Designing a minibinder against a Rhizobacter DUF2917 protein

A surface that mixes oily and charged groups poses a chemical problem: covering it displaces water, which is favorable for nonpolar side chains but costly for polar ones left without partners. The target here, a DUF2917 domain-containing protein from an unclassified Rhizobacter, has such a site, with aromatic and aliphatic side chains on its strands and several aspartates in the adjoining loops.

Target sequence: MNTTDLHPAAISLRKGQIHRIRHGTGQRIEALNGCLWVTIDNDLRDVFVSPGEGFSIDRDADTLVSAMADSSFVVLEPL

Starting binder, 82 residues: MREKVIKEMKKIIEEKDLSKEELTELFKEMLKEYLNLSEELLNFIASLVKNHFKVKEDYSKKIGINLFTNVYGLAERLKASQ

Computed backbone of the complex, before any changes:
């Protein structure tokens, strides 16, 4: 949202489906529904994102967003 | 216990040339042995592992070890919430 009243489209995943983000540094994942398990290559953190929460991607390794239940989320660009 | 299990898994992966399918079954066996998860939960985790392998077309032993480490943490969390 820079000059208009636009917002990123929500991404929907069925339970067990995965969405891949490449070169995601600076982007933020915000869960709308369900529960997300976020994994980053060469990163051992246990990252779970519940509705109303977010996770800011802090490295360029591939990020996989996996749905623990039917879920939806948005990926926000840095300000 | 986590560190012991991951070290054991790392040794197996480094010593063998496992296919993605064989590795997925090994993940299930290790999780069942050490965390005693239900078959339903093991099958869900296996489906996530298979989907991770589909998305990440390239595979290396380092990728497999890293994935198991993340999956073990997921398995522990899912067990605690059951």
């Amino acid at each position: 949202m820079n000059t208009t009243d636009l917002h990123p489209a929500a991404i929907s995943l069925r339970k067990g489906q995965i969405h891949r983000i490449r070169h995601g540094t600076g982007q933020r994942i915000e869960a709308l529904n369900g529960c997300l398990w976020v994994t980053i290559d060469n990163d051992l953190r246990d990252v779970f994102v519940s509705p109303g929460e977010g996770f800011s991607i802090d490295r360029d390794a591939d990020t996989l967003v996996s749905a623990m239940a039917d879920s939806s989320f948005v990926v926000l660009e840095p300000l | 216990m986590r560190e012991k299990v991951i070290k054991e898994m790392k040794k197996i992966i480094e010593e063998k040339d496992l296919s993605k399918e064989e590795l997925t079954e090994l993940f299930k066996e290790m999780l069942k042995e050490y965390l005693n998860l239900s078959e339903e939960l093991l099958n869900f985790i296996a489906s996530l592992v298979k989907n991770h392998f589909k998305v990440k077309e390239d595979y290396s032993k380092k990728i497999g070890i890293n994935l198991f480490t993340n999956v073990y943490g997921l398995a522990e969390r899912l067990k605690a919430s059951q």

All structures and outcomes here are model predictions, and experiments might show something different.

The starting binder meets the target mainly through helices 3 and 4. Each candidate mutates the running best, which changes only when a candidate improves on it.

1. If His52Phe is made, binding to the target is predicted to be far poorer. His52, in binder helix 3, rests against target Ile18, Trp37 and Leu64, whereas phenylalanine reaches only Leu64. Polar links to target Asp43 and Asp46 also disappear. The site may need a smaller ring that can form hydrogen bonds.

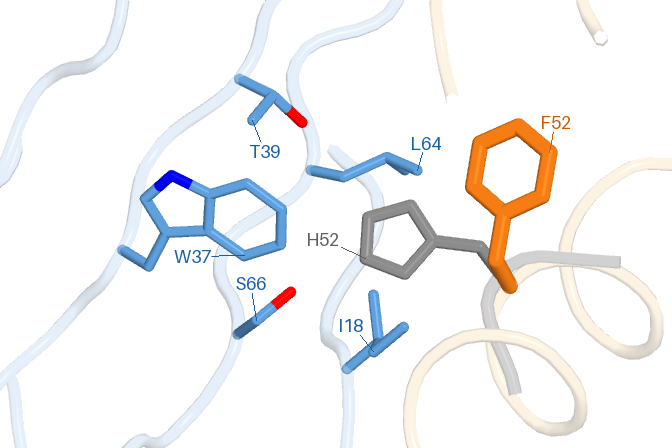
His52Phe, with the old side chain in gray, the new one in orange, and target Ile18, Trp37, Thr39, Leu64 and Ser66 in blue. Here and below, any dashes link polar atoms that lie close in one sampled model; the text follows the consensus of the predictions, so the two can differ.

2. Leu48Met + Lys56Val is, as modelled, a large loss for binding. Binder Leu48, in helix 3, covers target Gly16, Trp37 and Met68, while Lys56, in the following loop, forms a salt bridge with target Asp41. Methionine is more flexible than leucine and valine has no charge, but the variant cannot be placed reliably, so the cause remains open.

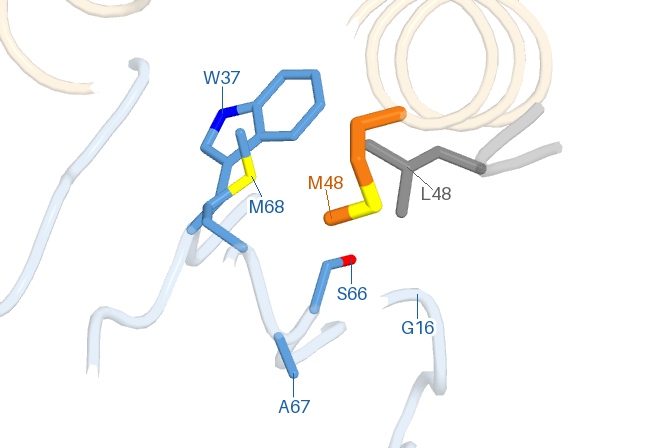
Leu48Met beside target Gly16, Trp37 and Met68.

3. If Lys28Tyr + Ile63Gln is applied, binding is expected to stay about level. Binder position 28, in helix 2, makes no lasting target contact with either side chain. Gln63, in helix 4, gains a hydrogen bond to target Asp41, while binder Arg2 loses its salt bridge to target Asp46. These changes may offset each other.

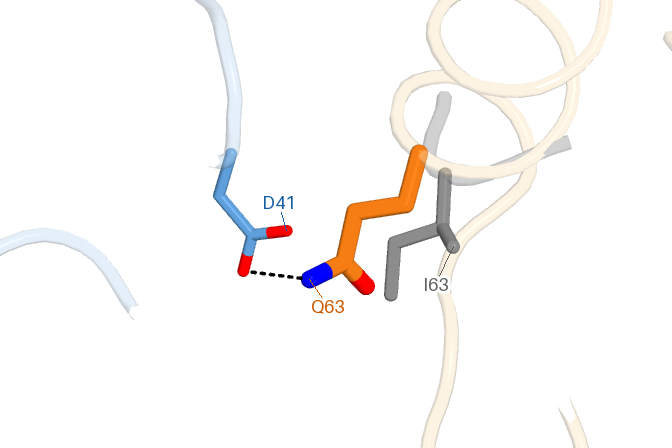
Ile63Gln beside target Asp41.

4. The Leu48Phe + Leu74Lys variant's predicted affinity is far lower than that of the running best. The two binder leucines converge from helices 3 and 4 on target Trp37 and Met68, and Leu74 also meets target Phe48. No dependable bound arrangement emerges for the variant. Extra bulk, a charge on a nonpolar patch, or both could be responsible.

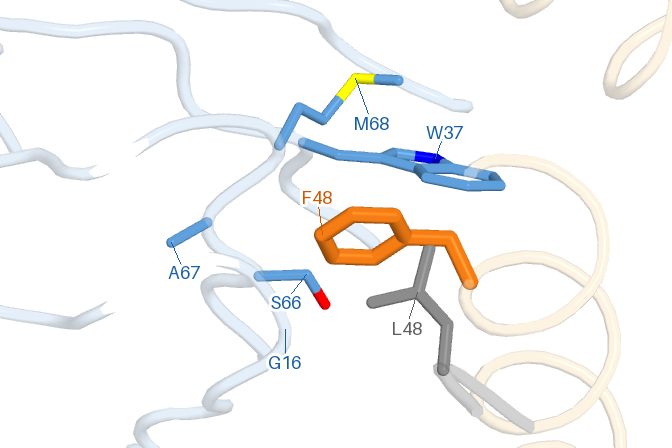
Leu48Phe beside target Gly16, Trp37 and Met68.

5. Carrying Asn51Ala, the binder is predicted to attach about as firmly as before. This helix 3 residue gives up its hydrogen bond to the backbone of target Gly16 but still touches target Ile18. The bond apparently adds little, perhaps because water can replace it.

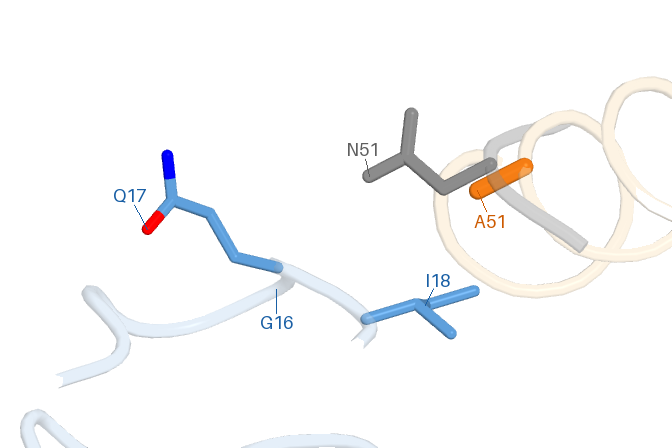
Asn51Ala beside target Gly16, Gln17 and Ile18.

6. When Leu26Val + Ile63Gln is introduced, computed binding is essentially unchanged. Binder position 26, in helix 2, stays out of the interface, and Gln63 only grazes target Asp41 and Asn42. The salt bridge from binder Arg2 is again lost without an evident penalty.

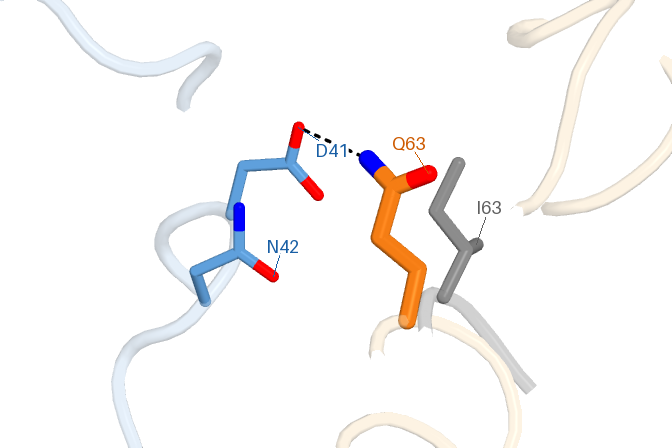
Ile63Gln beside target Asp41 and Asn42.

7. If Lys56Arg + Gly73Glu + Leu74Met is made, binding is predicted to be poorer. Binder Arg56 keeps the salt bridge to target Asp41 but leaves target Leu64, and Met74 retains the leucine's partners. Glu73, in helix 4, brings a negative charge close to target Asp46, and polar links to target Asp43 and Asp46 vanish. Repulsion is a plausible cause, although it is not tested separately.

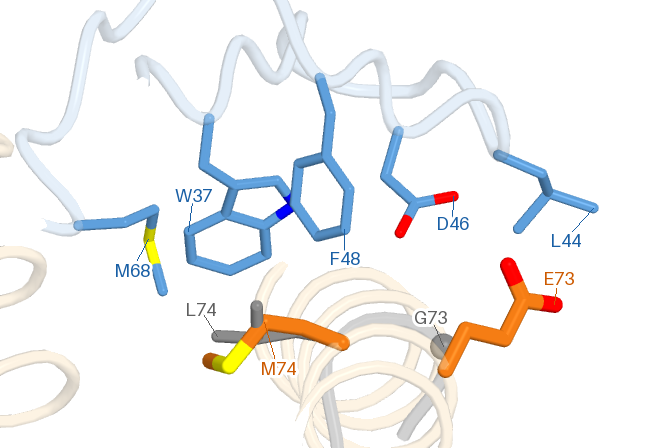
Gly73Glu and Leu74Met with target Trp37, Leu44, Asp46, Phe48 and Met68.

8. Phe44Ser + Lys56Asp amounts to a large predicted loss for binding. Serine removes the helix 3 ring that lies against target Lys15 and Met68, and aspartate reverses the charge that pairs with target Asp41. Either could be damaging, but the variant's placement is too uncertain to supply new contacts.

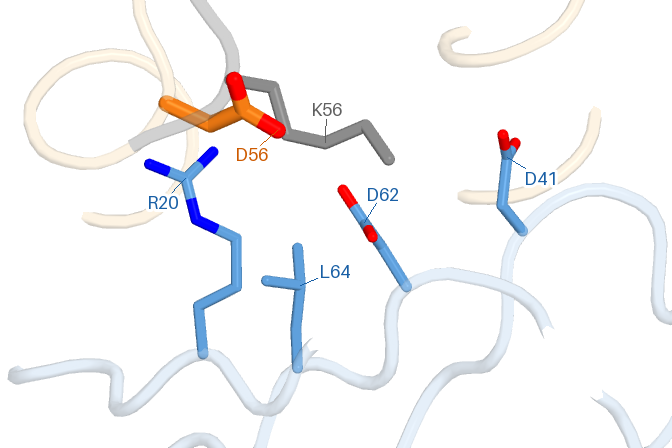
Lys56Asp among target Arg20, Asp41, Asp62 and Leu64.

9. If Met30Lys + Gly64Leu is applied, binding is expected to go up, making this the running best. Neither binder position, in helices 2 and 4 respectively, contacts the target consistently before or after. Elsewhere, binder Ile63 settles against target Asp41 and binder Arg2 loses its salt bridge. The contacts do not clearly explain the gain, though replacing glycine may steady helix 4.

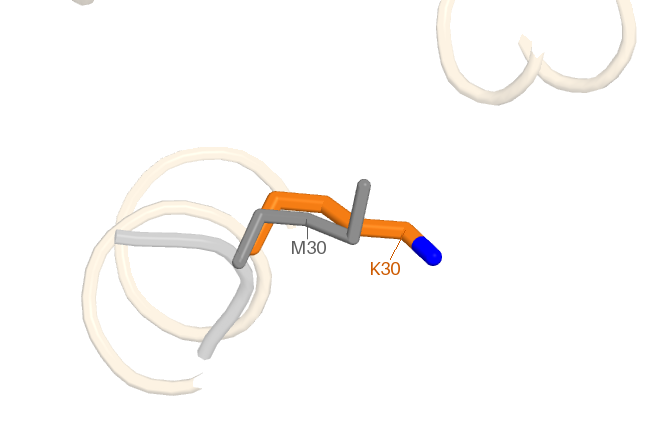
Met30Lys, with no target residue near enough to be drawn.

10. The Phe44Trp + Leu48Arg + Arg77Lys variant's computed affinity is far below that of the running best. Beforehand, binder Phe44 and Leu48 share target Met68, and Arg77, in helix 4, leans on target Phe48. The variant yields no trustworthy complex. Arginine in place of a nonpolar contact is a reasonable suspect, but the other mutations may contribute.

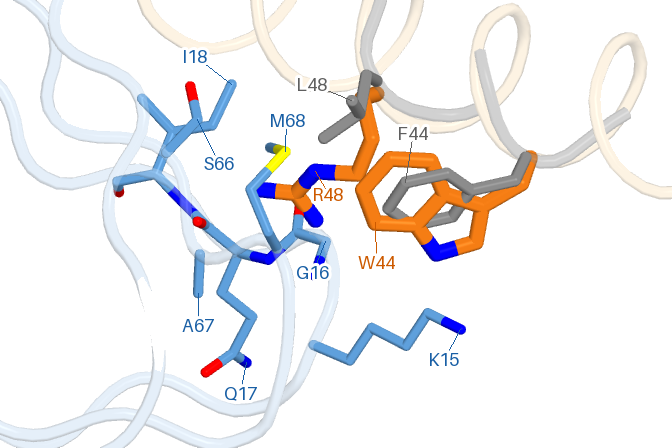
Phe44Trp and Leu48Arg, overlaid on the earlier design's pose, near target Lys15, Gly16, Ile18 and Met68.

11. Carrying Ile63Gln, the binder is predicted to attach more firmly, and the mutation is kept. Isoleucine lies against target Asp41, whereas glutamine only brushes Asp41 and Asn42. Binder His52 switches its hydrogen bond from target Ser66 to Thr39. An amide may suit this polar loop, but candidates 3 and 6 include it without gain, so the benefit seems to depend on the surrounding sequence.

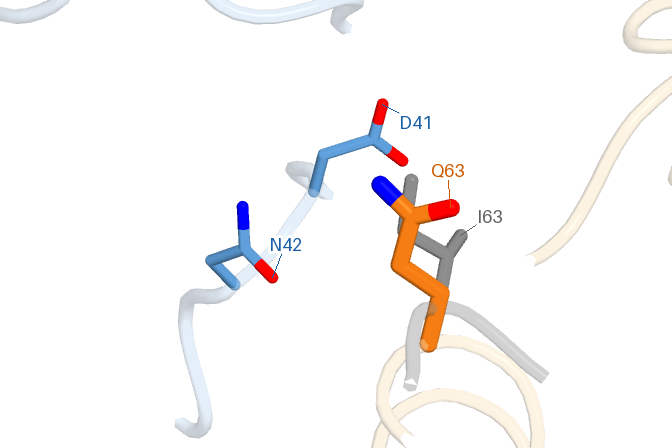
Ile63Gln near target Asp41 and Asn42.

12. When Phe44Ser is introduced into the running best, modelled binding is greatly weakened. Serine holds neither of the ring's contacts with target Lys15 and Met68. Binder His52 also loses its bond to target Thr39, and binder Val71 leaves target Trp37. Because this mutation stands alone, it suggests that the phenylalanine anchors helix 3.

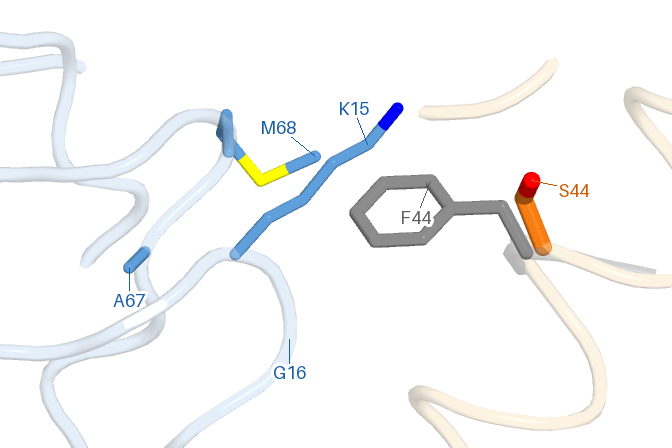
Phe44Ser beside target Lys15, Gly16, Ala67 and Met68.

13. If Phe44Asp + Lys56Glu is made, binding is expected to be far poorer. Both acids find salt bridges, binder Asp44 with target Lys15 and binder Glu56 with target Arg20. However, the aromatic packing and the bridge to target Asp41 are gone, and Glu56 sits near the like charge of target Asp62. The new ion pairs apparently cannot repay these costs.

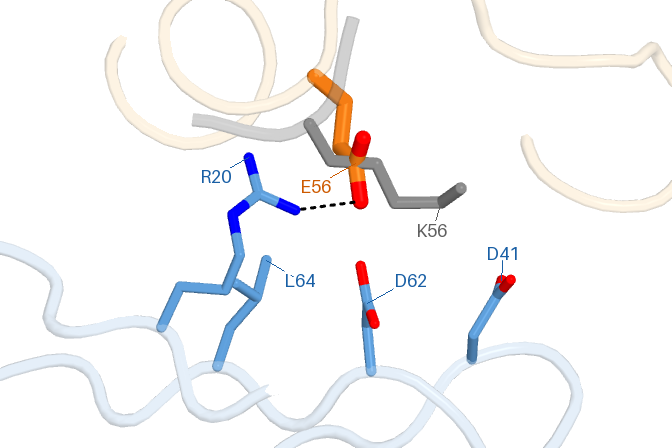
Lys56Glu among target Arg20, Asp41, Asp62 and Leu64.

14. Lys28Tyr + Lys62Glu + Gly73Lys is a predicted gain for binding, and all three mutations are carried forward. Binder Tyr28 remains outside the interface, and Glu62, in helix 4, just reaches target Asn42. Where glycine has no stable contact, Lys73 donates a hydrogen bond to the backbone of target Leu44 and pairs with target Asp46. Binder Asp58 also gains a salt bridge to target Arg20, although His52 loses contact with target Trp37 and Thr39. Lys73 offers the clearest rationale, but its effect is not isolated.

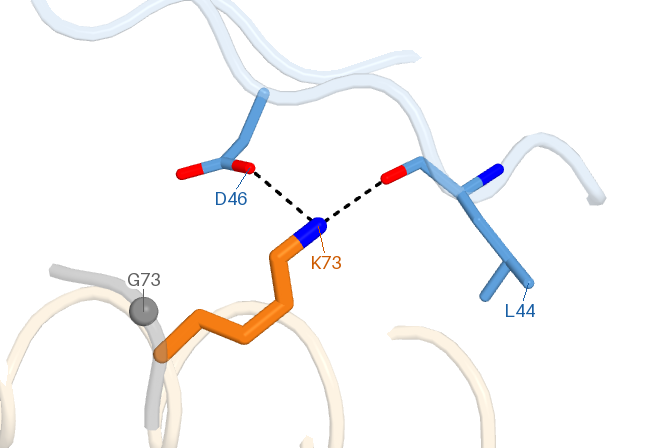
Gly73Lys beside target Leu44 and Asp46.

15. If Asn70Ser + Lys73Met is applied, binding is predicted to go down. Binder Asn70, in helix 4, spans target Trp37, Thr39 and Asp46, while the shorter serine reaches only Trp37. Methionine skims target Leu44 and Asp46 without lysine's hydrogen bond or salt bridge. Lost reach and lost charge may both matter.

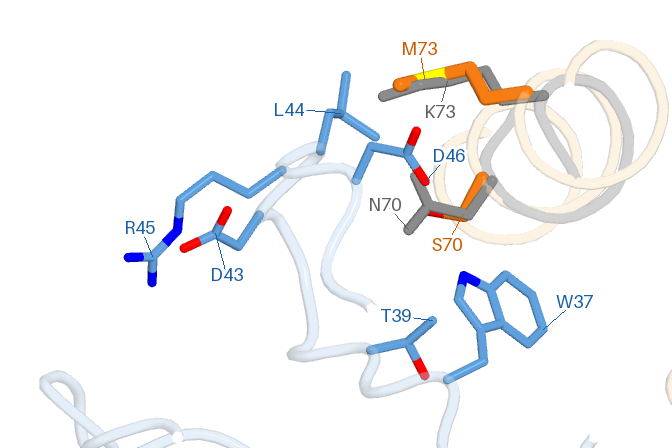
Asn70Ser and Lys73Met with target Trp37, Thr39, Leu44 and Asp46.

16. The Glu62Lys variant's predicted affinity is about the same as that of the running best, so glutamate stays. Either side chain makes only glancing contact with target Asn42. This reversal suggests that binder position 62 contributes little to the gain in candidate 14.

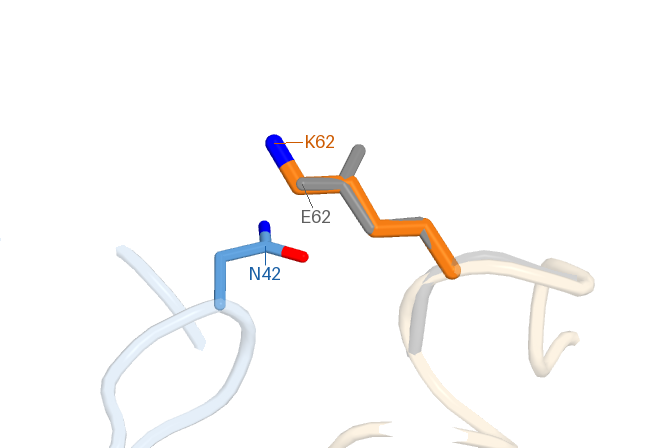
Glu62Lys beside target Asn42.

The best design overall is candidate 14, which differs from the start by Lys28Tyr + Met30Lys + Lys62Glu + Ile63Gln + Gly64Leu + Gly73Lys. Its predicted binding is far better than that of the starting binder, and its interface is modelled with confidence.

Final sequence: MREKVIKEMKKIIEEKDLSKEELTELFYEKLKEYLNLSEELLNFIASLVKNHFKVKEDYSKEQLINLFTNVYKLAERLKASQ

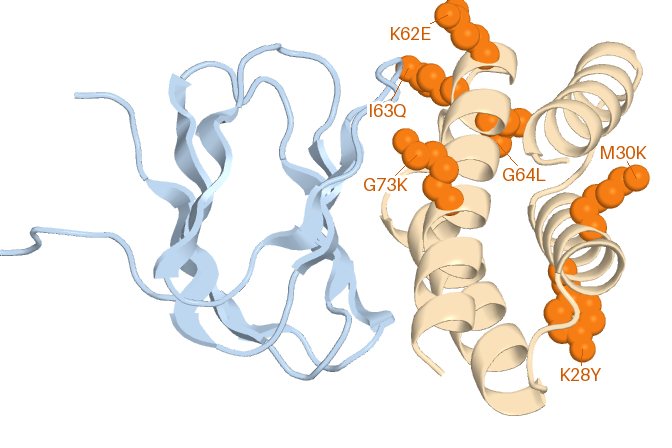
The final complex, with the target in pale blue, the binder in pale orange, and side chains that differ from the start as orange spheres.

Against this target, the predictions favor a nonpolar center, with binder Phe44, Leu48 and Leu74 covering the patch around target Trp37 and Met68. The evidence is most direct for Phe44, since the leucines change only alongside other mutations. Nearby, binder position 52 strongly prefers histidine to phenylalanine, while position 51 tolerates alanine.

Around this center, the predictions favor lysines at binder positions 56 and 73, facing target Asp41 and Asp46, with asparagine retained at binder position 70. Gln63 helps once Met30Lys + Gly64Leu is present, and binder position 62 accepts either charge. The changes to avoid, judged partly from combined mutations, are a small polar residue at binder position 44, charges on the nonpolar patch, and acidic side chains facing the target's aspartates.